User: What is the target, and where does the binder sit?

Model: The target is a response regulator, possibly just one domain of it. The binder, a nanobody, sits against helices and a loop that mix hydrophobic and charged side chains. Binding here is a computer prediction throughout, and no structure or outcome is measured.

User: The target sequence is: MTGDDIFKGKKILVVDDERDVLETLEELLDEFDIETASTFESAIELMESKAYDAAILDIMGVKGFDLLEIAAEKKIPVLMLTAHGLNPDNLVGSIKLGAKSYIPKEKMSEIDIYLKEVLIAQEKGIEKPGNWFARLGSFFDNRFGEGWKNKDKRFWEEFDRTFEVSKDELEKIM

The starting nanobody, numbered sequentially along its chain, is: DVQLVESGGGLVQPGGSLRLSCAASESIFEFLSFAWYRQGPGEQRELVAVIFGDDSIEYADSVKGRFTISRDNAKNMVYLLMSNLRPEDTAVYYCNRYYGDPWGQGTQVTVSS

Modelled complex:
Amino acid sequence: MTGDDIFKGKKILVVDDERDVLETLEELLDEFDIETASTFESAIELMESKAYDAAILDIMGVKGFDLLEIAAEKKIPVLMLTAHGLNPDNLVGSIKLGAKSYIPKEKMSEIDIYLKEVLIAQEKGIEKPGNWFARLGSFFDNRFGEGWKNKDKRFWEEFDRTFEVSKDELEKIM
Amino acid sequence: DVQLVESGGGLVQPGGSLRLSCAASESIFEFLSFAWYRQGPGEQRELVAVIFGDDSIEYADSVKGRFTISRDNAKNMVYLLMSNLRPEDTAVYYCNRYYGDPWGQGTQVTVSS
């Protein structure tokens, strides 16, 4: 998977109200066709006028859950990337609204790994990829505190049953 | 699907008050933004007030200081308290997601002396 890989030409919408974050993501994802928006309104205009292979959305400052609902309706796979919106309720809400992953901004340097996993899952028809959650499990435990899943135990039992984790498959093509 | 049902409209005199209610059917209510819109006779539908998922609020200039939007996440309710009503506030009032379709039936508010 080199110069002719499946990621060439993919168009990614990135929405965050912080310019430094947008600039960093453009650098980290320079193999993709990145378009940026810093407000809810400009993100909506772009999604109405153009097609995207994926979107990376912050929660805070850009009405990220409303954008997530709109993107999901348009069948655009979404990765949430957030710092101030990082809590268990927002993680659960993101999944319920159809996000493909929920990534802390502290892990932004690895965003290309998460984005590529979402794009591969989309190509292979994997509706609910779970590899991101496996990678971030210890981070969430440390950040949210042990037992944080107990509040939403039924939700997490269903998540464990329905989300697909294919670390070996994804490593074969990365 | 989020289903939204408006209620609380009626006939009221100028200077009076009404509280409109909007009931939602979904448990994801607290993450989304909701808005009240209105459409007067022969007019286009206009935004009146919005309450965002982070509980920040915006109002149309025409209603600032007279209308108050609020939400109750435990009951999945959005409210619009309308005070000091004027004849020009006469309209069908709609509750919807801030960026949503389709529209419900609305609730009629009529302000006349």
């Amino acid at each position: 998977m080199t110069g002719d890989d499946i990621f060439k030409g993919k168009k990614i919408l990135v929405v965050d109200d912080e310019r430094d974050v947008l600039e960093t993501l453009e650098e980290l994802l320079d193999e993709f066709d990145i378009e940026t928006a810093s407000t809810f309104e400009s993100a909506i205009e772009l999604m109405e006028s153009k097609a995207y292979d994926a979107a990376i959305l912050d929660i805070m400052g850009v009405k990220g859950f409303d954008l997530l609902e709109i993107a999901a309706e348009k069948k655009i796979p979404v990765l949430m990337l957030t710092a101030h919106g990082l809590n268990p309720d927002n993680l659960v809400g993101s999944i319920k609204l159809g996000a493909k992953s929920y990534i802390p901004k502290e892990k932004m340097s690895e965003i290309d790994i998460y984005l590529k996993e979402v794009l591969i899952a989309q190509e292979k028809g994997i509706e609910k990829p779970g590899n991101w959650f496996a990678r971030l499990g210890s981070f969430f435990d440390n950040r949210f505190g042990e037992g944080w899943k107990n509040k939403d135990k039924r939700f997490w039992e269903e998540f464990d049953r329905t989300f697909e984790v294919s670390k070996d498959e994804l490593e074969k093509i990365m | 699907d989020v289903q939204l049902v408006e209620s609380g409209g009626g006939l009221v005199q100028p200077g009076g008050s009404l509280r409109l209610s909007c009931a939602a059917s979904e448990s994801i209510f607290e993450f989304l933004s909701f808005a009240w819109y209105r459409q007067g006779p022969g007019e286009q539908r206009e935004l009146v007030a919005v309450i965002f998922g982070d509980d920040s609020i915006e109002y149309a200039d025409s209603v600032k200081g007279r209308f108050t939007i609020s939400r109750d996440n435990a009951k999945n309710m959005v409210y619009l308290l309308m005070s000091n009503l004027r004849p020009e506030d006469t309209a069908v009032y709609y509750c919807n997601r801030y960026y949503g379709d389709p529209w419900g039936q609305g609730t009629q508010v009529t302000v006349s002396s």

What does S to K at position 33 do?

Model: Binder S33, in CDR1, hydrogen-bonds to target D66, with a backbone bond as well. The mutant scores far below the template, our best design so far, which is still the starting one. It has no reliable placement. Lysine complements aspartate in charge but is probably too long here.

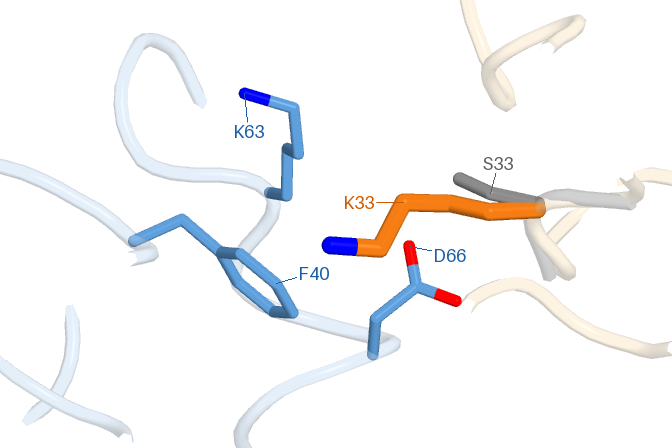
S to K at position 33, overlaid on the template's pose near target F40, K63 and D66, with the old side chain gray, the new orange and target residues blue. Here and below, any dashes link polar atoms that lie close in one sampled model; the description keeps to bonds found in a majority of the models.

User: And F to L at position 31?

Model: This CDR1 phenylalanine rests against target F65, D89 and G93. The mutant ranks worse, and its pose is uncertain. Leucine is hydrophobic too, but likely covers this patch less well than a flat ring.

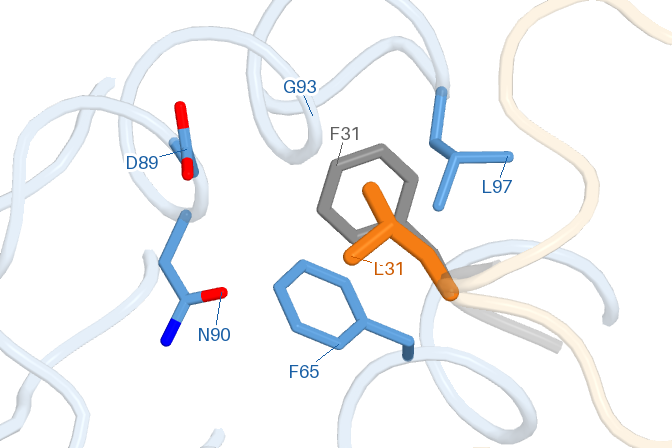
F to L at position 31, with target F65, D89, N90, G93 and L97.

User: What about F to G at position 52?

Model: F52, in CDR2, lies against target K63. The mutant comes out ahead in the prediction and becomes the template. Glycine makes no lasting contact, so contacts don't explain the gain. Removing the ring may let the loop settle more comfortably.

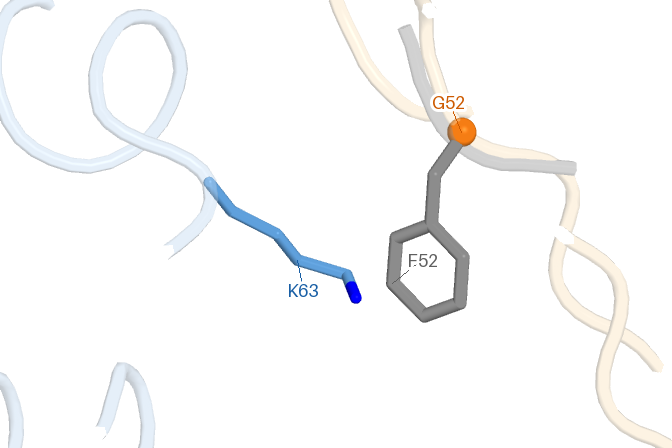
F to G at position 52, with target K63.

User: How does R to F at position 97 fare?

Model: Binder R97, in CDR3, lies along target E69 and forms a salt bridge with it. The mutant is far inferior by the score, with no dependable pose. A neutral ring cannot pair with glutamate, which likely explains the drop.

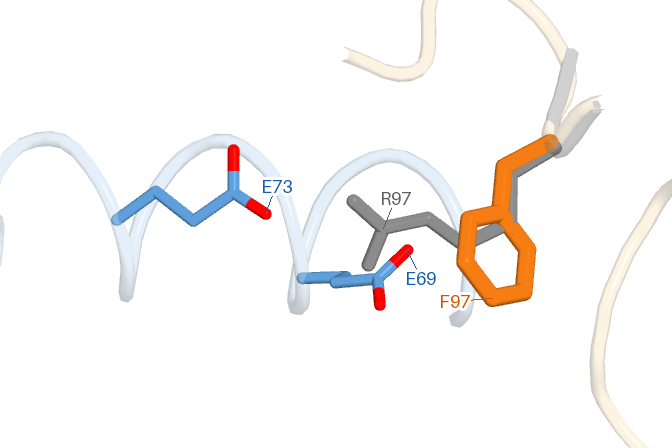
R to F at position 97, overlaid on the template's pose near target E69 and E73.

User: And S to G at position 33?

Model: This edits the serine bonded to target D66. The mutant ranks far worse and has no clear placement. Glycine cannot crowd anything, so smallness alone seems insufficient. The hydroxyl probably matters, though added flexibility could also hurt.

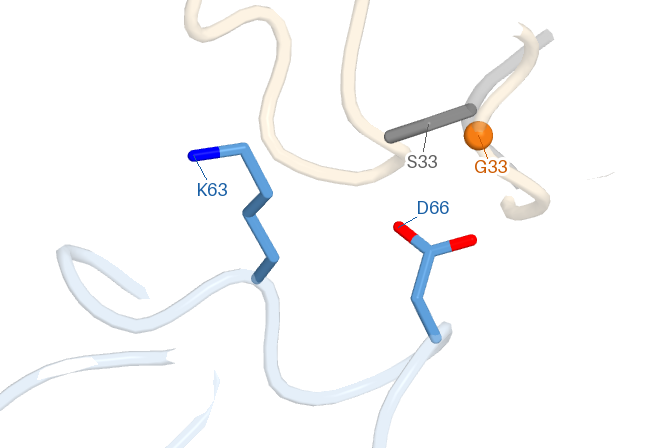
S to G at position 33, with target K63 and D66.

User: What follows from S to E at position 56?

Model: S56, in CDR2, has no consistent target contact. The mutant scores level with the template and is not kept. Glutamate finds no steady partner either, so its charge apparently goes unused.

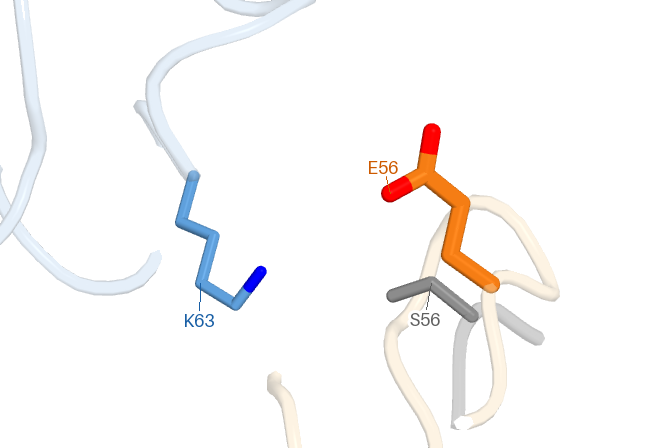
S to E at position 56, with target K63.

User: What about F to K at position 31?

Model: The ring here meets target F65, D89 and G93. The mutant comes out far behind, its position on the target unresolved. Although D89 is acidic, this result and leucine's suggest that the patch needs a broad nonpolar surface more than an opposite charge.

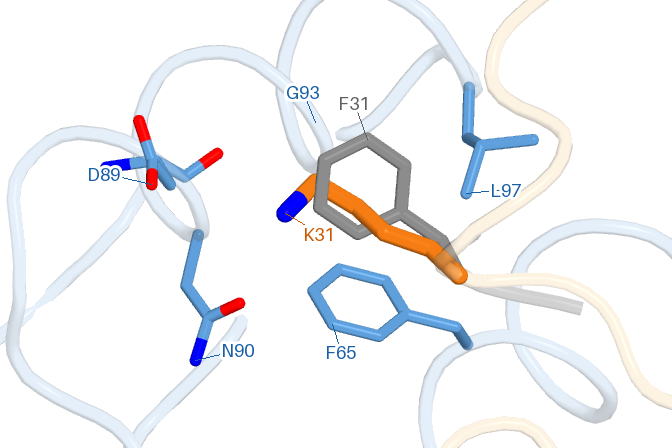
F to K at position 31, overlaid on the template's pose near target F65, D89, N90, G93 and L97.

User: And S to Y at position 33?

Model: Serine holds target D66 at close range. The mutant scores far below the template, without a trustworthy pose. Tyrosine keeps a hydroxyl, but on a bulky ring that probably cannot fit.

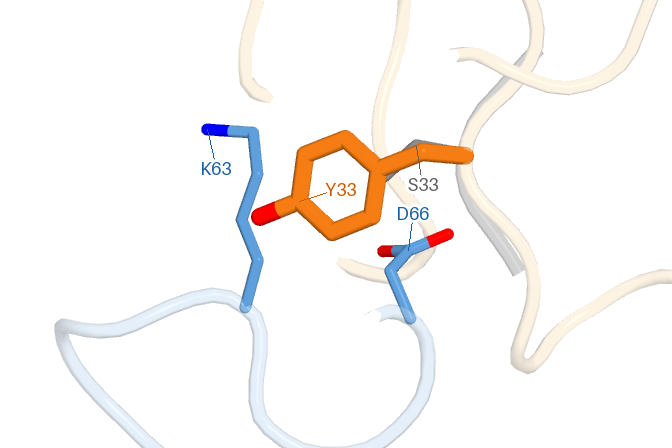
S to Y at position 33, overlaid on the template's pose near target K63 and D66.

User: How about S to D at position 33?

Model: Again the edit replaces target D66's hydrogen-bond partner. This mutant ranks far worse, and its placement is doubtful. Aspartate likely repels D66. Together, the four replacements suggest a need for a small, neutral hydrogen-bond donor.

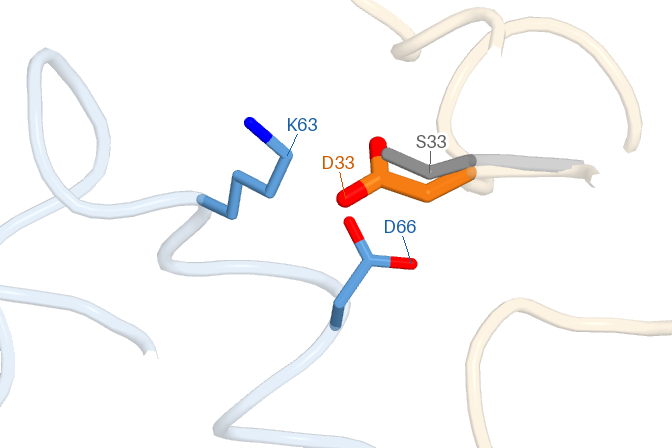
S to D at position 33, overlaid on the template's pose near target K63 and D66.

User: What does S to A at position 27 do?

Model: S27, in CDR1, makes no regular contact with the target. The mutant ranks about the same, so the template stays. Alanine makes none either, and the hydroxyl seems dispensable.

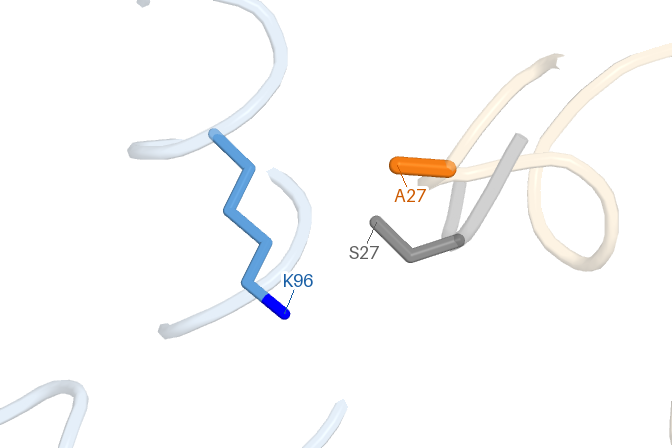
S to A at position 27, with target K96.

User: And L to Y at position 32?

Model: L32, in CDR1, nestles against target E69 and L97. By the score the mutant is about even, and serves as no new template. Tyrosine keeps both contacts and hydrogen-bonds to E69. Binder D54 gains contact with target M60 and a hydrogen bond to the G61 backbone, and binder Y98 bonds to target E41, while binder I28 leaves target K96. These extra contacts bring no clear predicted benefit.

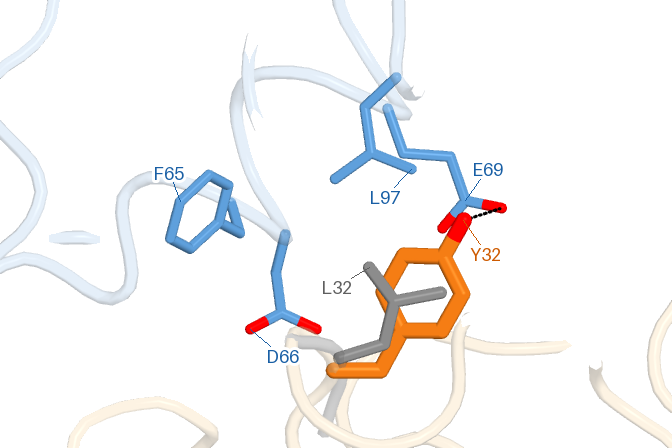
L to Y at position 32, with target F65, D66, E69 and L97.

User: What about Y to I at position 98?

Model: Y98, in CDR3, leans on target F40 and K63. The mutant is superior by the score and becomes the template. Isoleucine retains both contacts and adds target D66, while binder Y99 trades target F40 for E48. A compact, branched side chain may fit more snugly and let its neighbor shift.

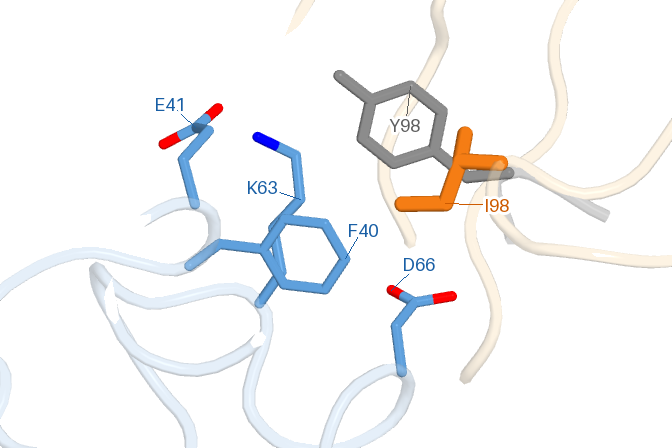
Y to I at position 98, with target F40, E41, K63 and D66.

User: How does I to A at position 28 fare?

Model: I28, in CDR1, touches target K96 and L97. The mutant scores above the template and replaces it. Alanine keeps only L97. Binder R97 gains packing against target E69, but binder E26 also nears that like charge, and binder E58 loses a salt bridge to target K63. These mixed changes don't explain the gain, though less bulk may ease the fit.

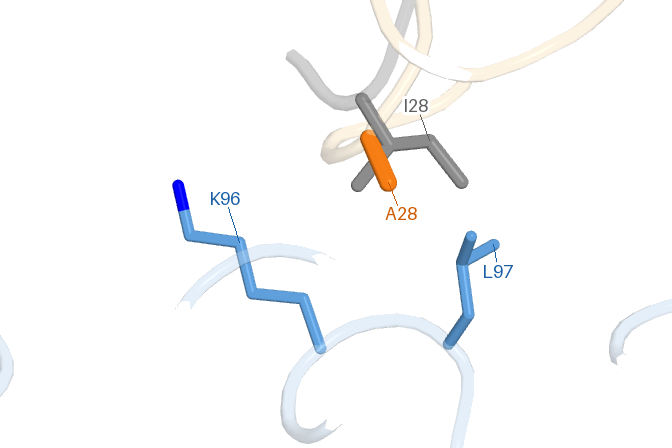
I to A at position 28, with target K96 and L97.

User: And D to K at position 101?

Model: D101, in CDR3, has no stable target contact. The mutant ranks better, and the edit is carried forward. Lysine forms a salt bridge with target E73, although binder R97 loses its packing against E69. A positive charge in place of a negative one likely suits this acidic stretch.

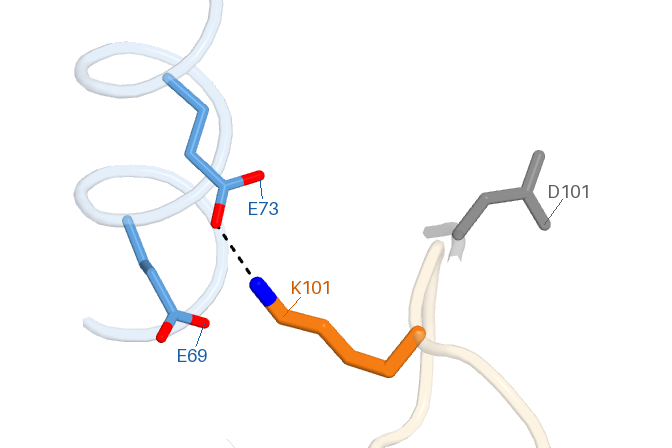
D to K at position 101, with target E69 and E73.

User: What does E to R at position 26 do?

Model: E26, in CDR1, sits near the like charge of target E69. The mutant comes out roughly level and is not kept. Arginine forms a salt bridge with E69, so the contacts alone don't explain the tie. Perhaps it adds little because binder R97 already pairs with that glutamate.

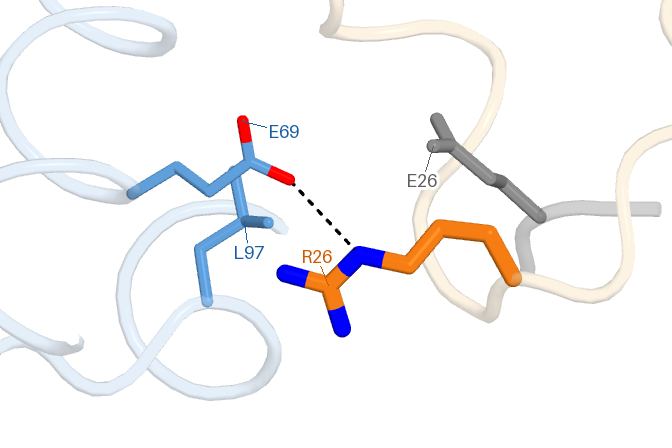
E to R at position 26, with target E69 and L97.

User: And L to G at position 32?

Model: In the current template, L32 contacts target F65, E69 and L97. The mutant is inferior by the score. Glycine only grazes target D66. Since tyrosine is tolerated, the position probably needs enough bulk to fill this space.

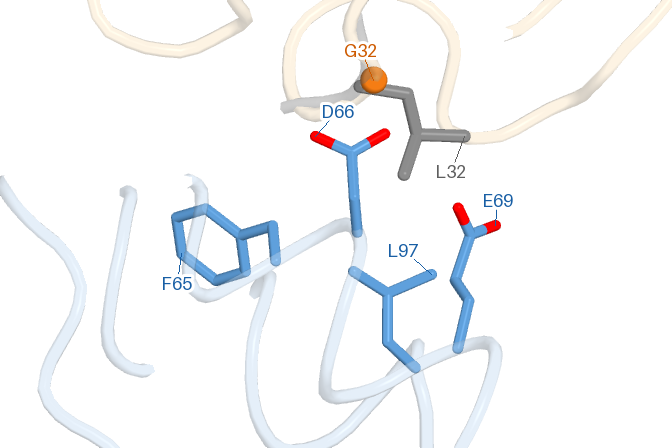
L to G at position 32, with target F65, D66, E69 and L97.

User: Which design is best overall?

Model: It carries F to G at position 52, Y to I at position 98, I to A at position 28 and D to K at position 101. It ranks far better than the start, with a confidently predicted interface.

Its sequence is: DVQLVESGGGLVQPGGSLRLSCAASESAFEFLSFAWYRQGPGEQRELVAVIGGDDSIEYADSVKGRFTISRDNAKNMVYLLMSNLRPEDTAVYYCNRIYGKPWGQGTQVTVSS

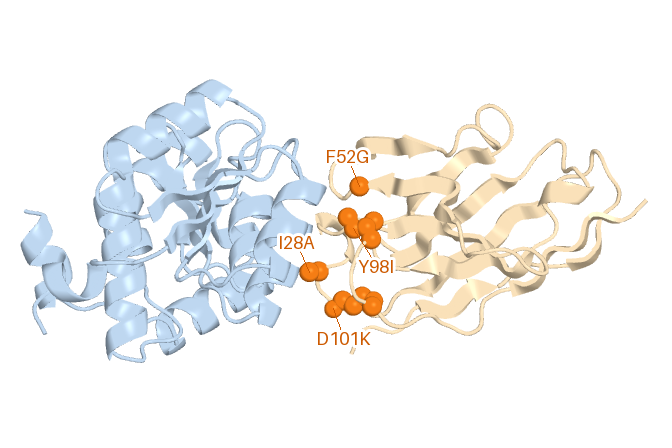
The final complex, with the target pale blue, the binder pale orange and side chains differing from the start as orange spheres.

User: What does this target want from a binder?

Model: The predictions favor serine at binder position 33 to hydrogen-bond with target D66, arginine at 97 to pair with D66 and E69, and lysine at 101 for E73. They favor an aromatic ring at 31 over target F65, D89 and G93, leucine or tyrosine at 32 beside L97, compact isoleucine at 98 against F40, and small residues at 28 and 52. Binder Y99 contacts target I44, E48 and I70, but no mutant tests it.

They disfavor bulk, charge or glycine at 33, leucine or lysine at 31, glycine at 32, and a neutral ring at 97. The edits at 26, 27 and 56 change little, and an added contact does not by itself mean better predicted binding.